Side-chain swaps in a nanobody against a Rap1a domain protein

The target is a Rap1a immunity protein domain-containing protein from Betaproteobacteria.

Target sequence: MRRLILALALLTSGVAVAADSSTFQLRNADDLVVACSVPQDHALYANATGFCHGLLVGAYSYYNATVSAENRFICTPTPVPTRAKVMNEFVAWAKSRPQYMNDPPLDALFRYLAETYPCRK

Starting nanobody, numbered sequentially along the chain: QVQLVETGGGLVQPGGSLKLSCAASGSRFGFAKTGWYRQAPGKQRELVATMVYDRLIKSEDSVKGRFTISRDNAKNTVYLQMNSLKPEDTAVYYCNAFRPLPPPEDYWGQGTQVTVSS

Modelled complex:
Amino acid sequence: MRRLILALALLTSGVAVAADSSTFQLRNADDLVVACSVPQDHALYANATGFCHGLLVGAYSYYNATVSAENRFICTPTPVPTRAKVMNEFVAWAKSRPQYMNDPPLDALFRYLAETYPCRK
Amino acid sequence: QVQLVETGGGLVQPGGSLKLSCAASGSRFGFAKTGWYRQAPGKQRELVATMVYDRLIKSEDSVKGRFTISRDNAKNTVYLQMNSLKPEDTAVYYCNAFRPLPPPEDYWGQGTQVTVSS
Repeated sequence: MRRLILALALLTSGVAVAADSSTFQLRNADDLVVACSVPQDHALYANATGFCHGLLVGAYSYYNATVSAENRFICTPTPVPTRAKVMNEFVAWAKSRPQYMNDPPLDALFRYLAETYPCRK
Repeated sequence: QVQLVETGGGLVQPGGSLKLSCAASGSRFGFAKTGWYRQAPGKQRELVATMVYDRLIKSEDSVKGRFTISRDNAKNTVYLQMNSLKPEDTAVYYCNAFRPLPPPEDYWGQGTQVTVSS
């Protein structure tokens, strides 16, 4: 008697990070996570990484220039972390928090920064 | 355009309790920093309590243990639970909400009167 063993192929999907031109419109925080997690072998890797790190620098520079001392809630640690460290950890942080992925991108980013780099006192 | 609306003020006897609410109307939410301030007659406005996202940052020493700030992100509302009220708590209470997004947005409510007297 031949028993047909159906081998159930477990599809181990590594989450395919599909960045395209609409991703860089940053409609929500999920687009930012996608842009910041494009794998190194992806055709858009350099563009997406540059965009991701540039967004961090631009947003934080504007925050520093425009937010009064009384309204500050993110404080840069010493030594200053690299852009790559900050954004890689933001991506990891975001993956366990789907409730923020429909928020505006900078709302999610600043929530992460406030949790990770709070001002003492 | 975002508007903050405070409710829950009123007249209360010493030792009583009130719960203030601050609801944000308008299109977008996700305030980073929220707080309650108060201004008594003839005095400058002073901080009562502040949160950054869901974390308490600061509470004025004279209200510690009596007042509790909290927020409900789903309702886009900030609360101030006020217990063991004293005559010196009599003031107009203002809600404040801040977003650091370009441009930074700093909103204030119109205030709600709290009067503590016999």

All structures and binding effects here were computed rather than measured.

The first candidate was Val52→Tyr in CDR2, where the valine rested against the target's Phe73. The way I see it, this was a large predicted loss for binding. Tyrosine still reached Phe73, while the binder's Lys33 changed how it met the target's Asn71. The ring may have been too bulky for this spot. The starting design stayed.

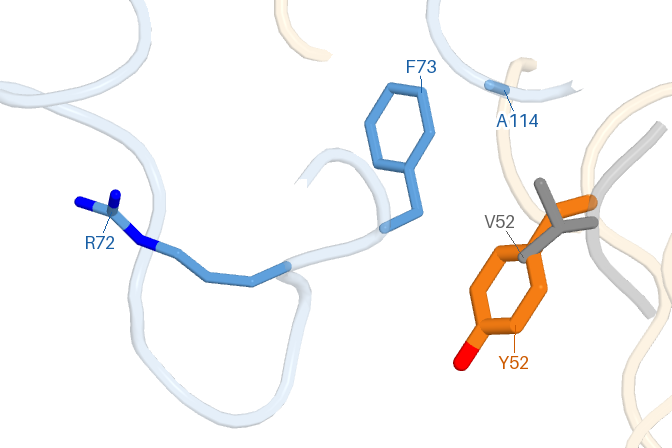
Val52→Tyr near the target's Arg72, Phe73 and Ala114, with the old side chain gray, the new one orange and target residues blue. These views use one predicted model apiece and draw its polar contacts as dashes; the text follows the consensus of the predictions, so the two can differ.

Next I looked at Pro104→Arg in CDR3, where proline lay against the target's Tyr62 and Thr66. Predicted call: no real change in binding. Arginine gave up Tyr62 but kept Thr66 and hydrogen-bonded to its backbone, perhaps an even trade. The swap was not kept.

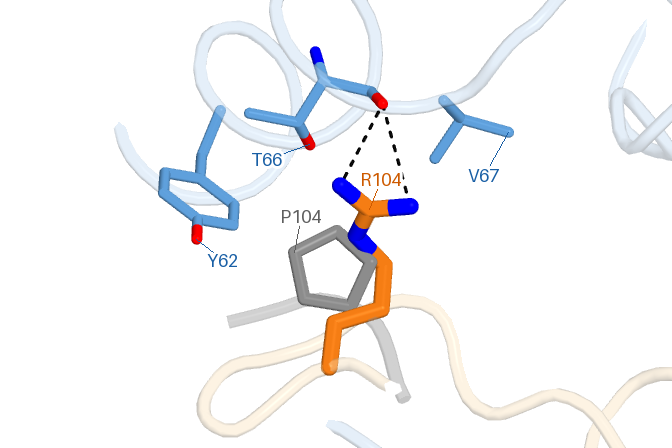
Pro104→Arg with the target's Tyr62, Thr66 and Val67.

Leu101→Ile changed a CDR3 residue touching the target's Leu106. With it, the target was predicted to be held about equally tightly. Isoleucine also reached the target's Asp107 and Phe110, while the binder's Phe98 lost the target's Phe73. Either hydrophobic shape seemed acceptable, and leucine stayed.

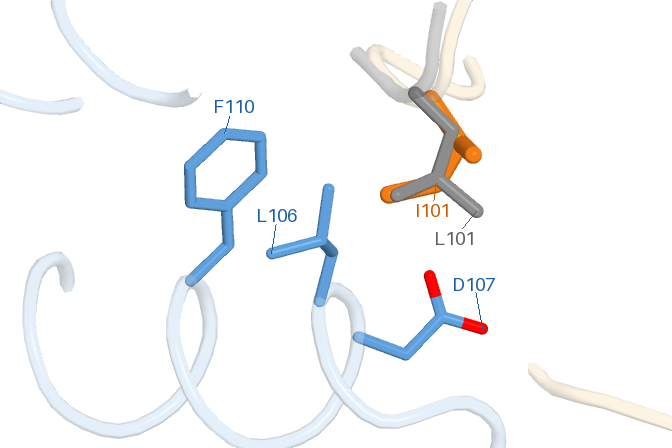
Leu101→Ile with the target's Leu106, Asp107 and Phe110.

Phe29→Tyr added a hydroxyl to a CDR1 ring that only grazed the target's Asp107. I read the result as a predicted gain for binding. Tyrosine settled against the target's Pro104 and Asp107, and the binder's Gly30 backbone hydrogen-bonded to Asp107. A polar tip probably suited that acidic neighbor better than a bare ring did. This became the best design so far.

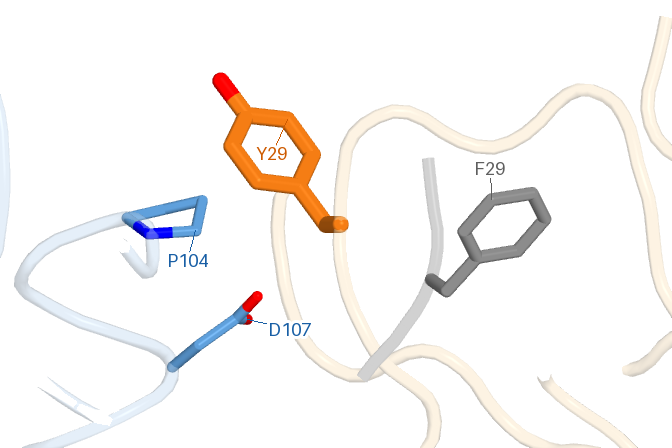
Phe29→Tyr by the target's Pro104 and Asp107, with the old binder laid onto the new pose.

Then came Asp106→Asn in CDR3, where aspartate hydrogen-bonded to the target's Asn71. The predicted call was enhanced binding. Asparagine kept that bond, so the likely benefit was shedding a negative charge, possibly because the target's Glu70 was close by. The swap joined Tyr29 in the best design so far.

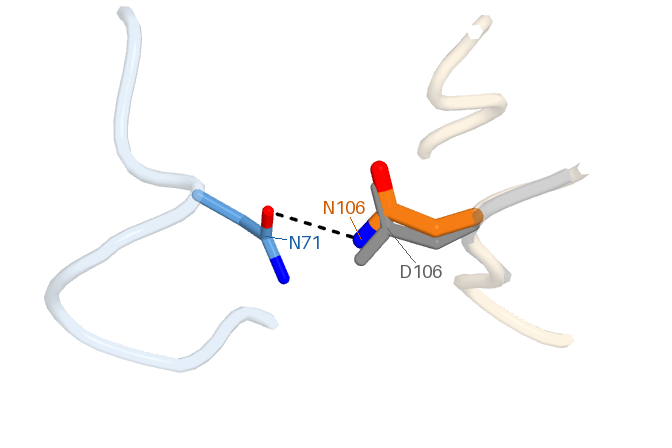
Asp106→Asn with the target's Asn71.

Ala32→Pro altered a small CDR1 residue sitting against the target's Phe73. Had it been adopted, the predicted hold on the target would have been much weaker. Proline still touched Phe73, but the binder's Tyr53 no longer did, and Gly30 lost its bond to the target's Asp107. Proline's constrained backbone may have distorted the loop, and a new salt bridge from the binder's Arg99 to Asp107 did not rescue it. Alanine stayed.

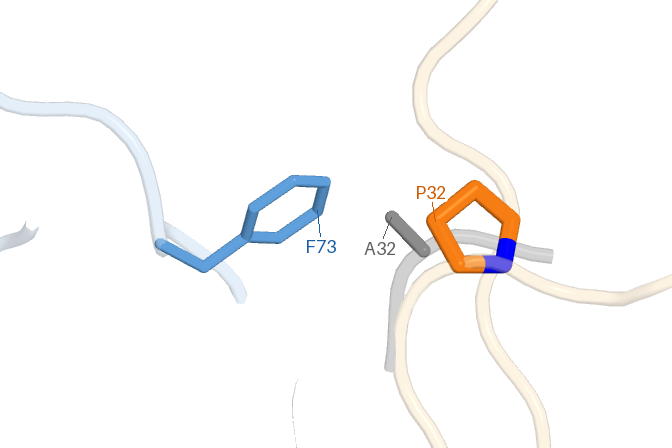
Ala32→Pro with the target's Phe73.

Asn106→Leu replaced the binder's amide that bonded to the target's Asn71. To my eye, the prediction made this a non-event for binding. Leucine could not form the bond and only brushed Asn71, suggesting that being uncharged mattered more here than hydrogen bonding. Asparagine was retained.

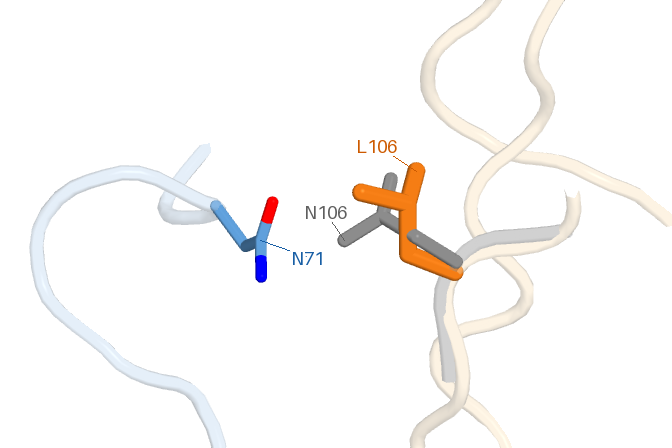
Asn106→Leu with the target's Asn71.

I then looked at Tyr29→Phe, reverting the CDR1 ring that lay against the target's Pro104 and Asp107. Predicted call: reduced binding. Phenylalanine kept Pro104 but lost Asp107, which supported the idea that the hydroxyl helped beside the acid. Tyrosine remained.

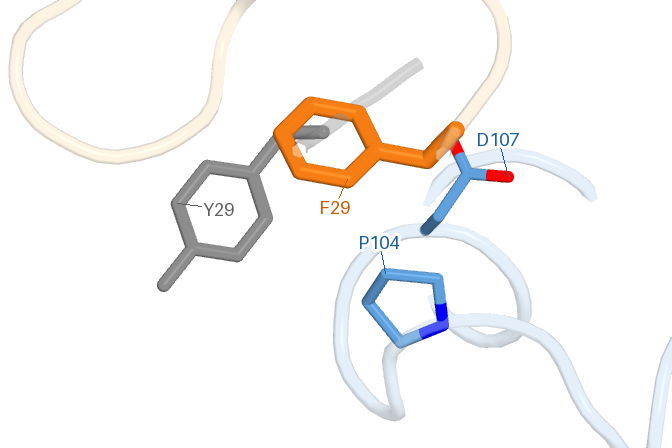
Tyr29→Phe with the target's Pro104 and Asp107.

Tyr53→Trp enlarged a CDR2 ring nestled among the target's Phe73, Phe110, Arg111 and Ala114. With this swap, the target was expected to be held far more weakly. Tryptophan kept only Arg111, so it was probably too large for the space tyrosine filled. The swap was dropped.

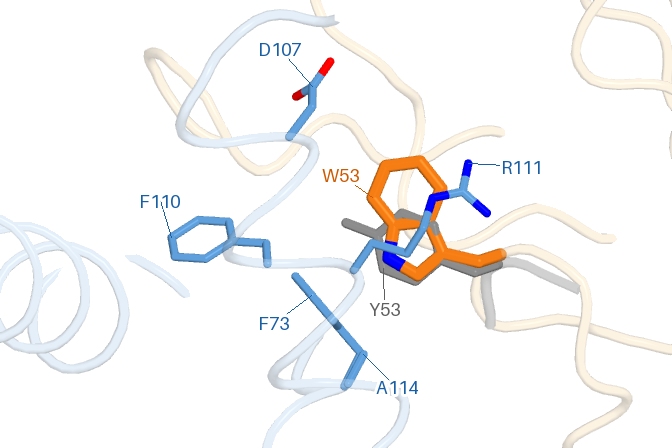
Tyr53→Trp with the target's Phe73, Asp107, Phe110, Arg111 and Ala114.

Tyr53→Ile put a branched aliphatic chain in place of that same ring, with the same target neighbors. As I see it, this was a large predicted loss. Isoleucine touched the target's Arg111, Ala114 and Glu115 but neither phenylalanine, and the binder's Gly30 and Lys33 switched hydrogen-bond partners. Hydrophobicity alone apparently could not replace the ring's reach and shape, so tyrosine stayed.

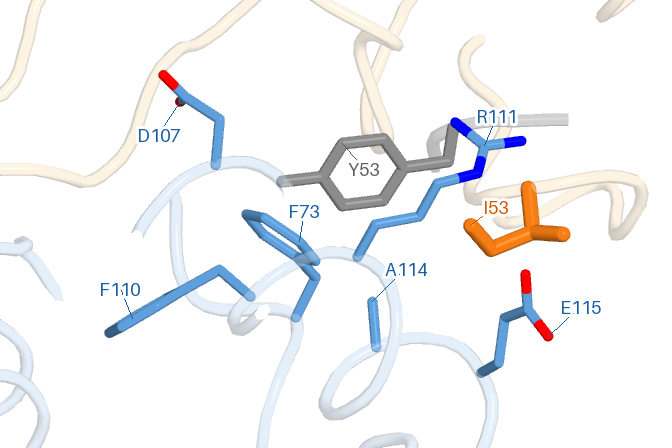
Tyr53→Ile with the target's Phe73, Asp107, Phe110, Arg111, Ala114 and Glu115.

Next up was Asn106→Ser, shortening the binder's hydrogen-bond partner for the target's Asn71. The predicted call was essentially unchanged binding. Serine hardly reached Asn71. Asparagine, leucine and serine all fared alike, again pointing to aspartate's charge as the original drawback. Asn106 stayed.

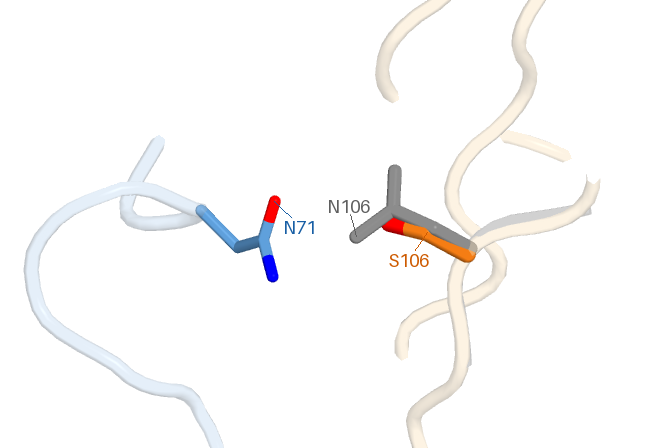
Asn106→Ser with the target's Asn71.

Phe98→Leu removed a CDR3 ring that contacted the target's Val67, Asn71 and Phe73. If it were adopted, the modelled grip on the target would be much weaker. Leucine kept Asn71 and Phe73 but fell short of Val67, and the binder's Lys33 no longer rested against Asn71. The broad ring was probably needed to span this patch, and it was retained.

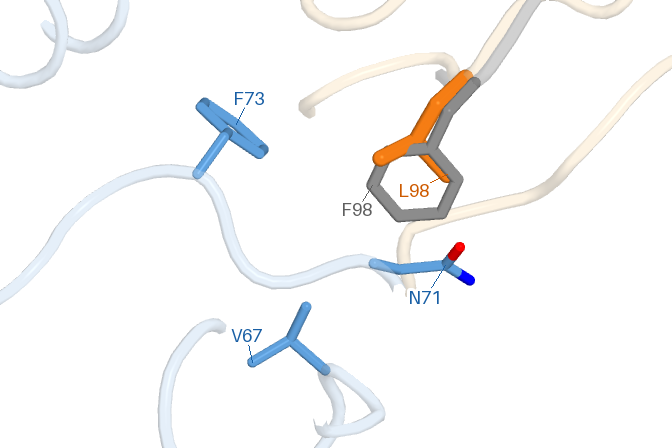
Phe98→Leu with the target's Val67, Asn71 and Phe73.

Arg55→Lys exchanged positive side chains at a CDR2 position that only skimmed the target's Glu115 and Pro118. I would call it a predicted non-event for binding. Lysine made no lasting contact, and arginine had probably contributed little to begin with. The swap was not carried forward.

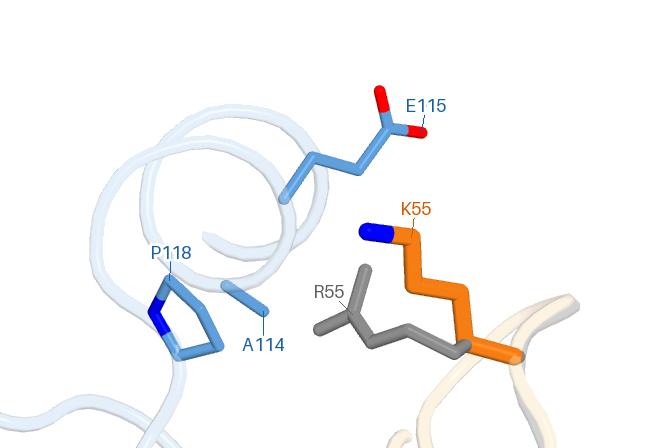
Arg55→Lys with the target's Ala114, Glu115 and Pro118.

I turned to Leu101→Lys, where the binder's leucine by now lay against the target's Leu106, Asp107 and Phe110. Predicted call: greatly reduced binding. Lysine found no stable partner, even with Asp107 available. The binder's Pro104 also lost the target's Tyr62, and its Asn106 lost the bond to Asn71. Since isoleucine had been tolerated, the likely problem was putting a charge on a largely hydrophobic patch. Leucine stayed.

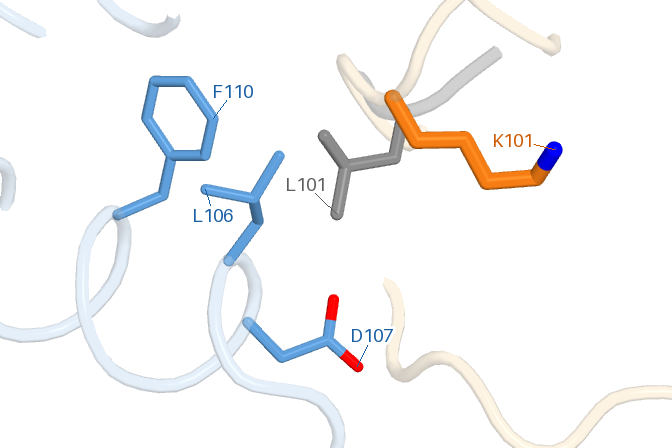
Leu101→Lys with the target's Leu106, Asp107 and Phe110.

Pro103→Ser changed a CDR3 residue in only faint contact with the target's Tyr62. With it, the target was predicted to be held more tightly. Serine hardly touched Tyr62 either, but the binder's Pro102 and Pro104 gave up their packing against that ring, and the Pro102 backbone hydrogen-bonded to it instead. The binder's Asp54 also gained a hydrogen bond to the target's Tyr100. I suspect that loosening a run of prolines let the loop settle better. This became the best design so far.

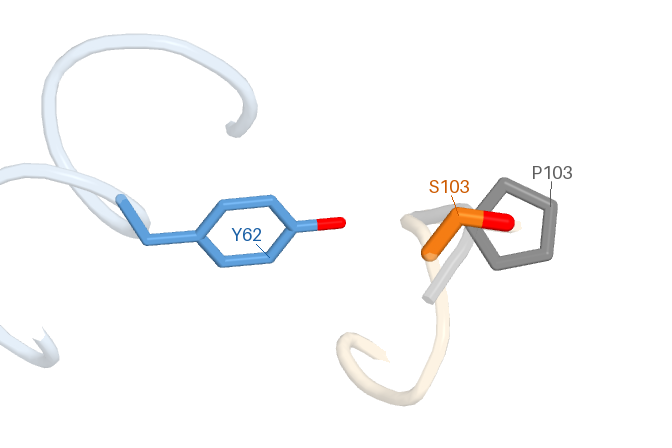
Pro103→Ser with the target's Tyr62.

Tyr53→Ser stripped away the binder's ring between the target's Phe73, Phe110, Arg111 and Ala114. The way I read it, this was a large predicted loss for binding. Serine left all of those for the target's Glu115, where it made a hydrogen bond. The binder's Tyr29 also lost the target's Pro104, and Ala32 lost Phe73. As with tryptophan and isoleucine, losing tyrosine's fit against the phenylalanines was the likely cause. The swap was dropped.

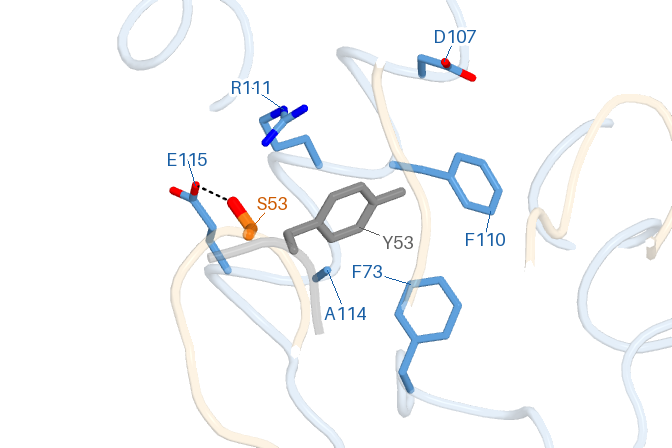
Tyr53→Ser with the target's Phe73, Asp107, Phe110, Arg111, Ala114 and Glu115.

The best design overall was Phe29→Tyr + Asp106→Asn + Pro103→Ser. It was predicted to bind far better than the start, with a confidently modelled interface.

Final sequence: QVQLVETGGGLVQPGGSLKLSCAASGSRYGFAKTGWYRQAPGKQRELVATMVYDRLIKSEDSVKGRFTISRDNAKNTVYLQMNSLKPEDTAVYYCNAFRPLPSPENYWGQGTQVTVSS

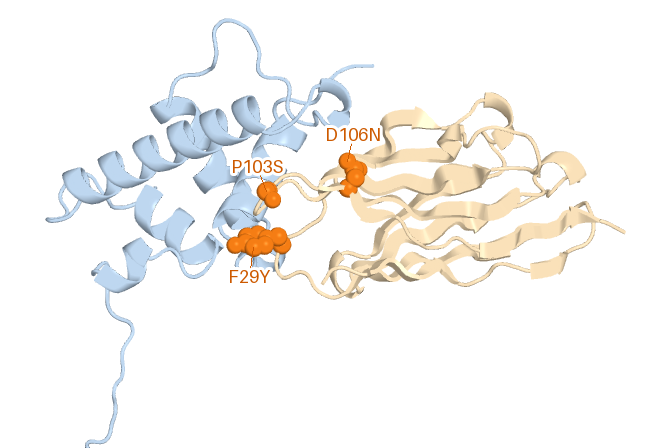
The whole final complex, with the target pale blue, the binder pale orange and the side chains that differ from the start as orange spheres.

For this target, the predictions favored close-fitting hydrophobic side chains around its Phe73 and Phe110. On the binder, that meant tyrosine at 53, phenylalanine at 98, leucine or isoleucine at 101, and compact Ala32 and Val52. Around that core they favored tyrosine at 29 beside the target's Asp107, an uncharged residue at 106 by its Asn71, and serine over proline at 103. The binder's Asp54 paired with the target's Arg111 and its Lys33 bonded to the Glu70 backbone, though neither was varied. Binder positions 55 and 104 tolerated the swaps tried. The changes to avoid, by these predictions, were extra bulk at 52, proline at 32, a larger or smaller residue at 53, a smaller one at 98, positive charge at 101 and negative charge at 106.